# Minibinder design against Fe-S-cluster-containing hydrogenase components 2

Target sequence: MIHKTLLVDPAKCTGCRTCEMACSLRHEAKCSPLLSRTRVIKFEAKGLNFPTVCAHCSKPHCMTACTQGAIRVDEETGAVVINEALCSGCRACLTACPHGQVGFHPEKRVAFKCDLCGGDPNCARQCPTGAIKYSGVDQFLMARRRALLARSIEA

Starting binder sequence: MSPKKILSKSEYKEFKSLFNKIKKDAKKGEFNEEDKDKLAKLMQKYSKKPMKRMEKVDPKNKKEVEKASKEYKDLMNLKTFMRIIHQEFVQ

The two are predicted to dock like this:
Amino acid sequence: MIHKTLLVDPAKCTGCRTCEMACSLRHEAKCSPLLSRTRVIKFEAKGLNFPTVCAHCSKPHCMTACTQGAIRVDEETGAVVINEALCSGCRACLTACPHGQVGFHPEKRVAFKCDLCGGDPNCARQCPTGAIKYSGVDQFLMARRRALLARSIEA
Amino acid sequence: MSPKKILSKSEYKEFKSLFNKIKKDAKKGEFNEEDKDKLAKLMQKYSKKPMKRMEKVDPKNKKEVEKASKEYKDLMNLKTFMRIIHQEFVQ
């Protein structure tokens, strides 16, 4: 089964942080960068902007580290999700994630991470340039390869 | 360079080798999941100390807070860098 995922093209990112506001508003009912599950990394001296989101890994280190069974793969979307009701707040998943894509909620005292908004990611929907897209990996890669092939043929 | 203070000499050598290989492969448009998994285990080992110090720091001790925060930020910068590299070469 091929699942869609969040694909990032930083060349299109303006650094506007609309994705951060859309994410925190959806999940926390307020625009809060600290509670956003996506994050734009800025290298201001170089003028570079990199949106980062959870990779929803095929072998999720966060899930392996969780001793409470709180982290599962949603079969419908393929998202690796945290069930807050089962989370003990031990932070093992934060330590285990090599990408730093698991946060800790200071008031709820539980871990949180991207859940693809149940298959309709608000960050991708609201991105004004398409720097964040929700699509199949093969479709994204094939479009890039077709463009490169077309230029090669013209020569 | 932050992992050098926490990892053993042999672990740090492996960390550097894997990191450089992942960067070299990324320039070719390639990404090896096994290399990522090996590096992730070294990063998890590196992560334990900064994470524990940040959890246990006395918020009233400014010097201790500054040290723990710097170690935590160094760790998170490394993890963020790993995510940026991974995202550039989505599989």
């Amino acid at each position: 089964m091929i699942h869609k995922t969040l694909l990032v093209d930083p060349a299109k990112c303006t650094g506007c942080r609309t994705c951060e506001m859309a994410c925190s508003l959806r999940h926390e009912a307020k625009c809060s960068p600290l509670l956003s599950r996506t994050r734009v990394i800025k290298f201001e001296a170089k003028g570079l902007n990199f949106p980062t989101v959870c990779a929803h890994c095929s072998k999720p280190h966060c899930m392996t580290a969780c001793t409470q069974g709180a982290i599962r793969v949603d079969e419908e979307t393929g998202a690796v999700v945290i069930n807050e009701a089962l989370c003990s707040g031990c932070r093992a998943c934060l330590t285990a994630c090599p990408h730093g894509q698991v946060g800790f909620h200071p008031e709820k005292r539980v871990a949180f991470k991207c859940d693809l908004c149940g298959g309709d990611p608000n960050c991708a929907r609201q991105c004004p340039t398409g720097a964040i897209k929700y699509s199949g990996v093969d479709q994204f890669l094939m479009a890039r390869r077709r463009a490169l092939l077309a230029r090669s043929i013209e020569a | 360079m932050s992992p050098k203070k926490i990892l053993s000499k042999s672990e740090y050598k492996e960390f550097k080798s894997l990191f450089n290989k992942i960067k070299k492969d990324a320039k070719k448009g390639e990404f090896n999941e096994e290399d990522k998994d090996k590096l992730a285990k070294l990063m998890q080992k590196y992560s334990k100390k900064p994470m524990k110090r940040m959890e246990k720091v006395d918020p009233k001790n400014k010097k201790e807070v500054e040290k723990a925060s710097k170690e935590y930020k160094d760790l998170m910068n490394l993890k963020t860098f790993m995510r940026i590299i991974h995202q550039e070469f989505v599989q």

All structures and effects described here are computed predictions, and binding has not been measured.

## Round 1: D37K

The predicted effect of D37K is strongly negative. In helix 2 of the starting binder, D37 only grazes target K59 and H61. The lysine finds no stable partner, and the binder adopts a different pose. Placing a positive charge near target K59 may cause repulsion. The starting design remains the baseline.

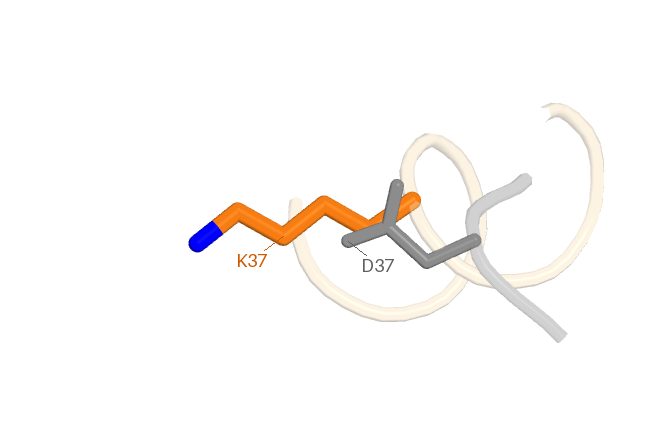
D37K, with the old binder laid onto the new pose, the old side chain gray and the new one orange; target residues, blue in close-ups, are too distant to be drawn. Here and below, any dashes link polar atoms that lie close in one sampled model; the text follows the consensus of the predictions, so the two can differ.

## Round 2: M82I

M82I, in helix 3, has a negative predicted effect. The methionine brushes target P98 and H99, while isoleucine reaches only P98. A few contacts appear elsewhere, but binder E55 loses its salt bridge to target R91. A rigid, β-branched side chain may fit this helical position less well than flexible methionine.

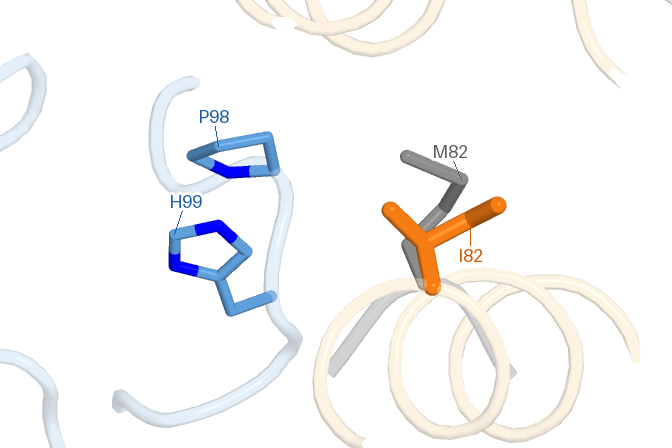
M82I beside target P98 and H99.

## Round 3: Q87R

For Q87R, the predicted effect is sharply negative. Binder Q87, in helix 3, rests against target V8 and hydrogen bonds to the backbone of P51 and V53. With arginine, the binder cannot be placed reliably. The longer, charged side chain probably cannot reproduce the amide's close fit to the target backbone.

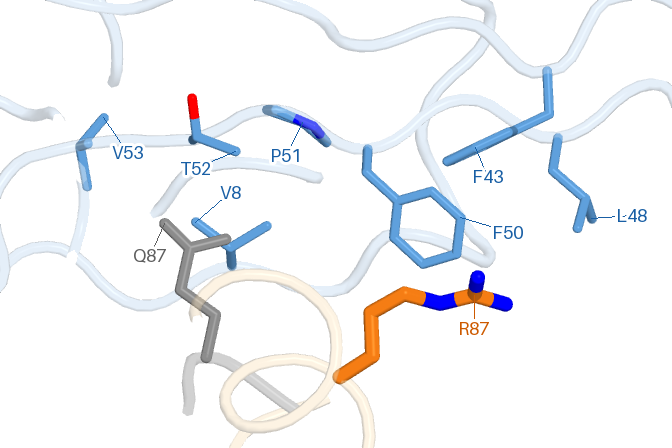
Q87R laid onto the earlier pose, with target residues including V8, P51 and V53.

## Round 4: K79A

K79A has a large negative predicted effect. From helix 3, the lysine hydrogen bonds to the backbone of target L94, T95 and C97 and lies along P98, H99 and G100. The alanine variant yields no dependable pose. Alanine has neither the reach nor a side-chain donor for those carbonyls, which suggests that an anchor is lost.

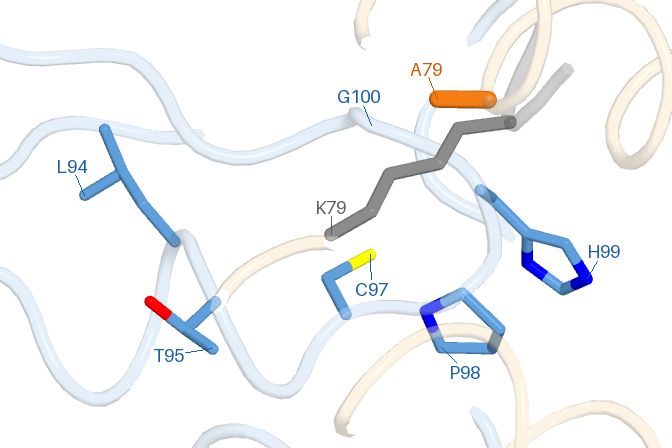
K79A laid onto the earlier pose, with target L94, T95 and C97 through G100.

## Round 5: R83K

The predicted effect of R83K is strongly negative. Binder R83, in helix 3, contacts target T52, A55, H99 and Q101 and hydrogen bonds to the V53 backbone. Lysine leaves the binder's placement uncertain. Positive charge alone is evidently insufficient, and the shape and hydrogen-bond geometry of arginine may matter more.

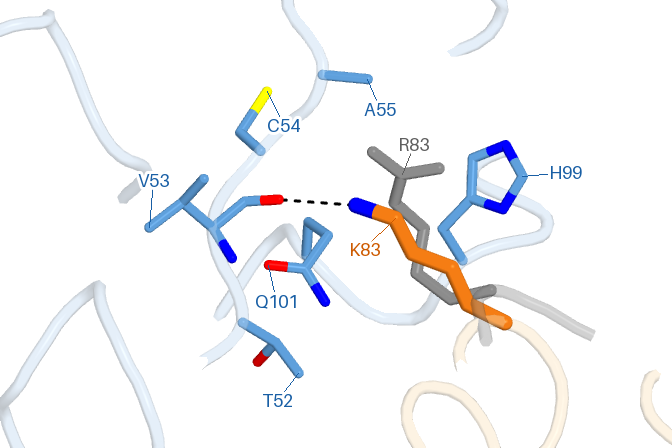
R83K with target T52 through A55, H99 and Q101.

## Round 6: K36Y

K36Y, in helix 2, has a positive predicted effect. Where lysine only skims target H99, tyrosine forms a hydrogen bond with it, and binder Q44 also gains contact with target H61. The stiff ring plausibly holds its hydroxyl within reach of the histidine. K36Y joins the baseline.

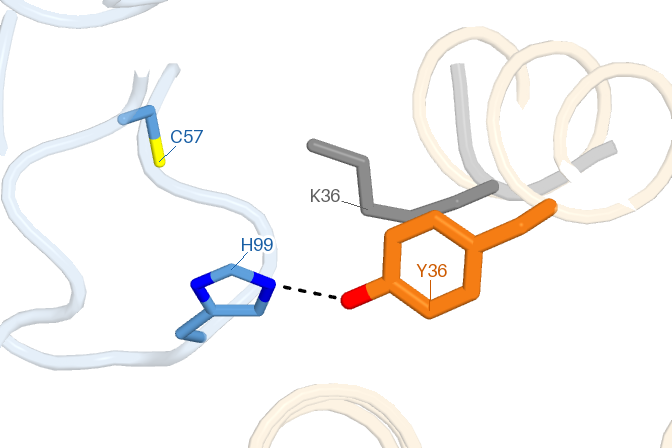
K36Y near target C57 and H99.

## Round 7: M51L

With M51L, the predicted effect is neutral. Either side chain extends from helix 2 to meet target L94 and T95, so both hydrophobic shapes seem acceptable. Elsewhere, binder E88 gains interactions with target R145 and R146, while binder Q91 lets go of target A55. The baseline keeps M51.

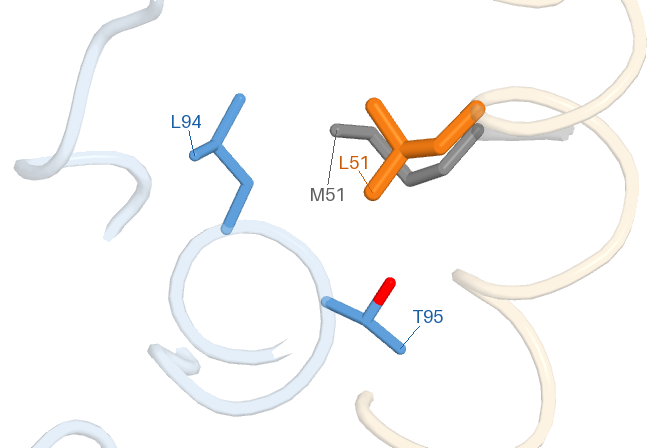
M51L beside target L94 and T95.

## Round 8: E55Q

E55Q has essentially no predicted effect. The helix 2 glutamate lies against target R91 and forms a salt bridge with it. Glutamine preserves the contact without the charge pair, and binder Q44 no longer leans on target H61. The salt bridge appears to contribute little, perhaps because water competes for it. The replacement is not kept.

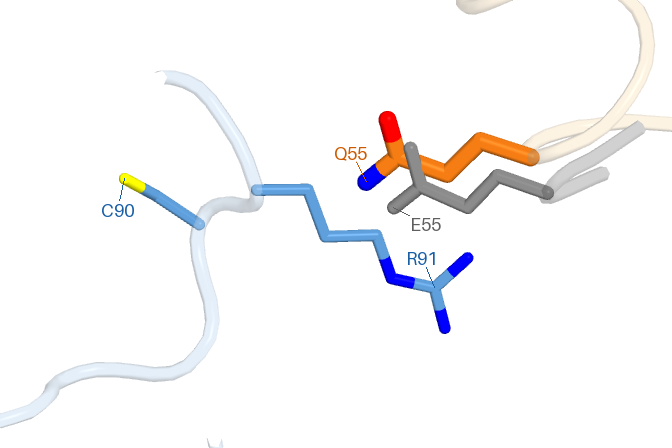
E55Q with target C90 and R91.

## Round 9: R83E

The predicted effect of R83E is negative. Glutamate retains contact with target T52, H99 and Q101 and a hydrogen bond to the V53 backbone, but no longer reaches A55. Binder Q87 also loses its own bond to V53. The shorter, acidic side chain seems to fill this site less completely and unsettle its neighbor.

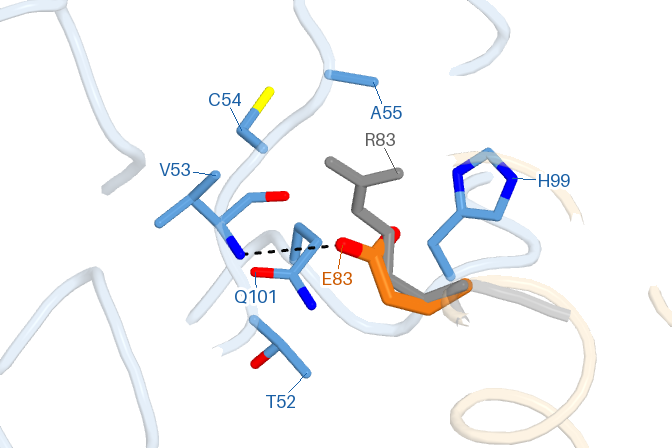
R83E with target T52 through A55, H99 and Q101.

## Round 10: M82I

M82I, now on the baseline carrying K36Y, again has a negative predicted effect. Methionine's light touch on target P98 and H99 gives way to no lasting contact. Binder Q91 loses its hold on target A55, although binder M76 and I84 gain contacts. The repeat supports the idea that isoleucine's shape suits this position poorly.

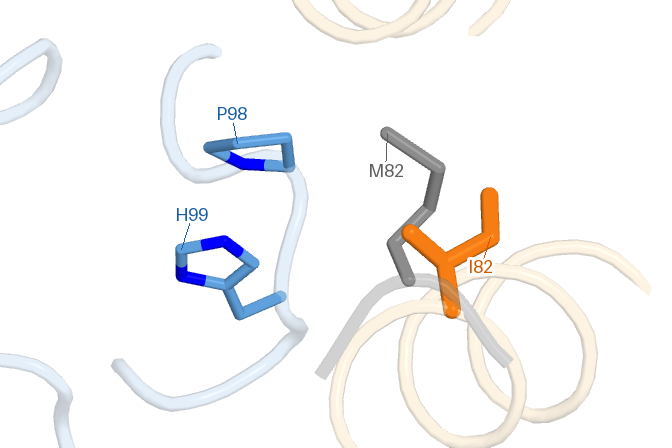
M82I near target P98 and H99.

## Round 11: K79R

For K79R, the predicted effect is positive. Arginine still runs along target P98, H99 and G100 and bonds to the backbone of L94 and C97. It gives up the bond to the T95 backbone, which binder S47 now supplies. Binder E33 gains a salt bridge to target K59, and binder M43 meets target P98, while the contacts of binder Q44 with target H61 and binder T80 with target I41 are lost.

The broad guanidinium group can donate hydrogen bonds to carbonyls much as lysine does, and it may let helix 2 settle more favorably. The baseline becomes K36Y/K79R.

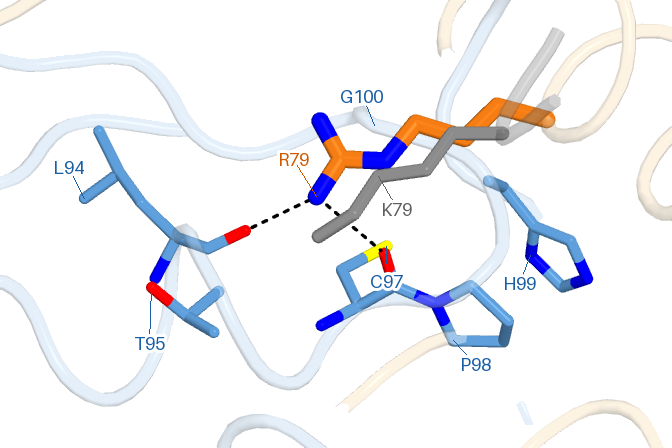
K79R with target L94, T95 and C97 through G100.

## Round 12: R83E

On this baseline, R83E still has a negative predicted effect. Glutamate keeps the contact with target H99 and the V53 backbone bond, touches T52 and hydrogen bonds to Q101, but again misses A55. Binder T80 trades target F43 and F50 for I41, which binder M76 no longer touches. The added interactions apparently do not make up for the lost packing.

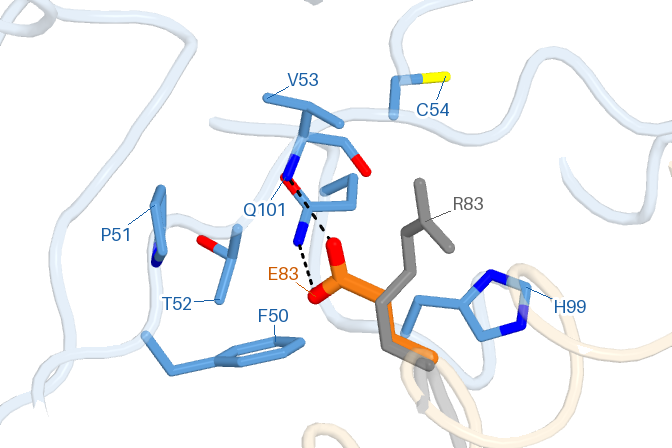
R83E with target F50 through C54, H99 and Q101.

## Round 13: Q44H

Q44H is neutral in its predicted effect. The helix 2 glutamine sits against target A96 and hydrogen bonds to its backbone. Histidine drops that bond but touches both T95 and A96, so the wider contact may offset the loss. Q44 stays in the baseline.

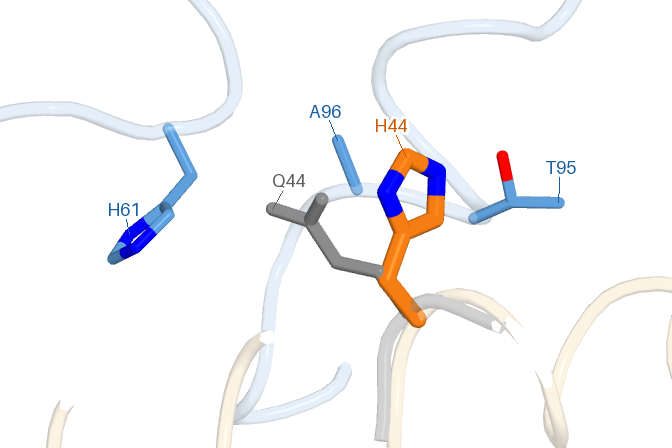
Q44H near target H61, T95 and A96.

## Round 14: H86Y

The predicted effect of H86Y is negligible. Both rings project from helix 3 onto target A55, C57 and H99, and the tyrosine hydroxyl adds no hydrogen bond. This surface seems to accept either flat side chain. The baseline is unchanged.

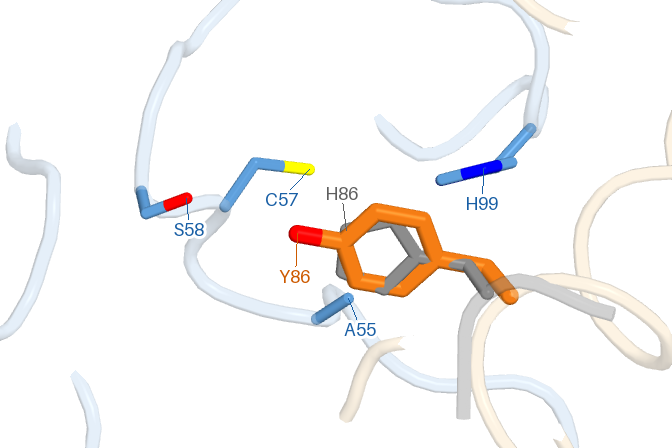
H86Y with target A55, C57, S58 and H99.

## Round 15: F89L

F89L, near the end of helix 3, has a negative predicted effect. Phenylalanine has no consistent target partner, whereas leucine reaches target R146 and L149. Binder R83 and I84 gain contacts too, but binder M76 leaves target I41, and binder T80 leaves target F43 and F50. That rearrangement may be the cost, though the contacts give no clear explanation.

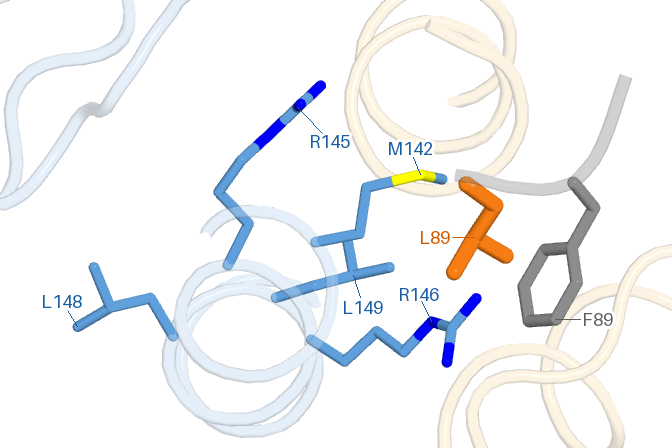
F89L with target M142, R145, R146, L148 and L149.

## Round 16: D37E

D37E has no appreciable predicted effect and is not carried forward. Aspartate makes only glancing contact with target K59, while the longer glutamate hydrogen bonds to target H61. Set beside D37K, this suggests that charge matters more than length at this position.

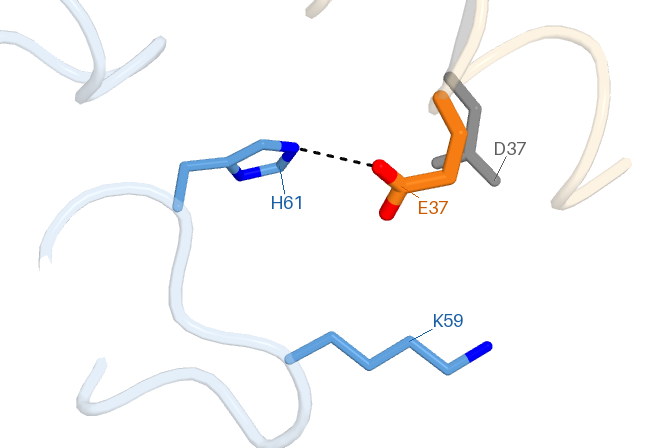
D37E beside target K59 and H61.

## Round 17: M82F

For M82F, the predicted effect is negative. Phenylalanine presses against target P98 and H99, which methionine only brushes, and binder R79 gains a bond to the target T95 backbone. However, binder M43 loses contact with P98. The bulky ring may crowd that neighbor, so fuller contact at one position need not improve the interface.

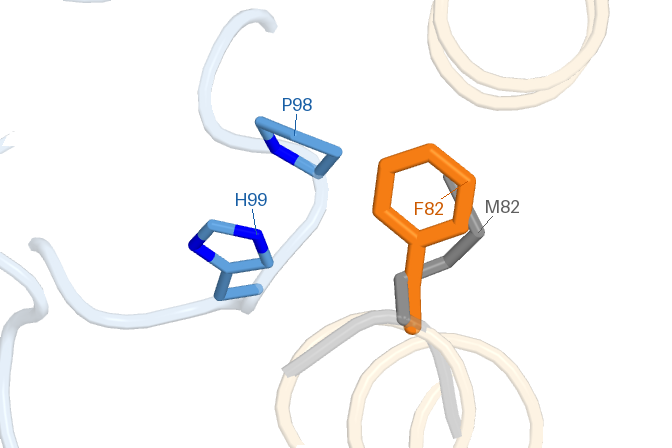
M82F beside target P98 and H99.

## The final design

The best design carries K36Y/K79R, and its predicted effect relative to the start is strongly positive, with a confidently modelled interface.

Final binder sequence: MSPKKILSKSEYKEFKSLFNKIKKDAKKGEFNEEDYDKLAKLMQKYSKKPMKRMEKVDPKNKKEVEKASKEYKDLMNLRTFMRIIHQEFVQ

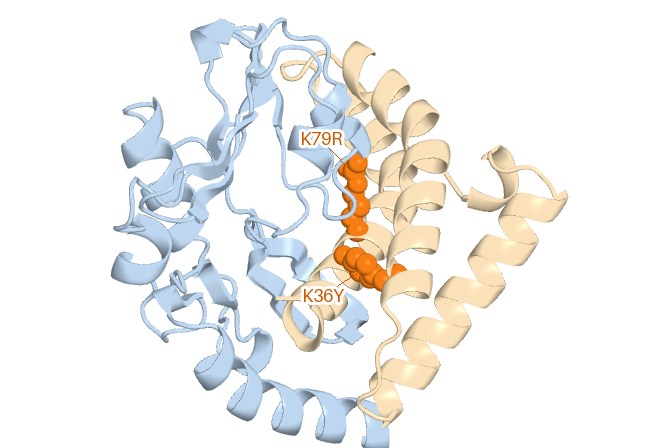
The whole final complex, with the target pale blue, the binder pale orange and the K36Y/K79R side chains as orange spheres.

## What this target wants from a binder

The predictions favor long polar side chains on helix 3 that hydrogen bond to the target's backbone. Binder position 79 needs a long donor for the stretch around target L94 and C97, with arginine ahead of lysine. Position 83 favors arginine beside target V53 and A55, and position 87 favors glutamine, which bonds to the target V8 backbone in the final model.

On helix 2, the favored addition is a tyrosine at binder position 36 that bonds to target H99. Other binder positions allow some choice: aspartate or glutamate at 37, glutamine or histidine at 44, methionine or leucine at 51, glutamate or glutamine at 55 and, on helix 3, histidine or tyrosine at 86.

The predictions weigh most heavily against D37K, K79A, R83K and Q87R, and also disfavor R83E. They favor keeping binder M82 and F89 despite their sparse target contacts, since M82I, M82F and F89L all have negative predicted effects.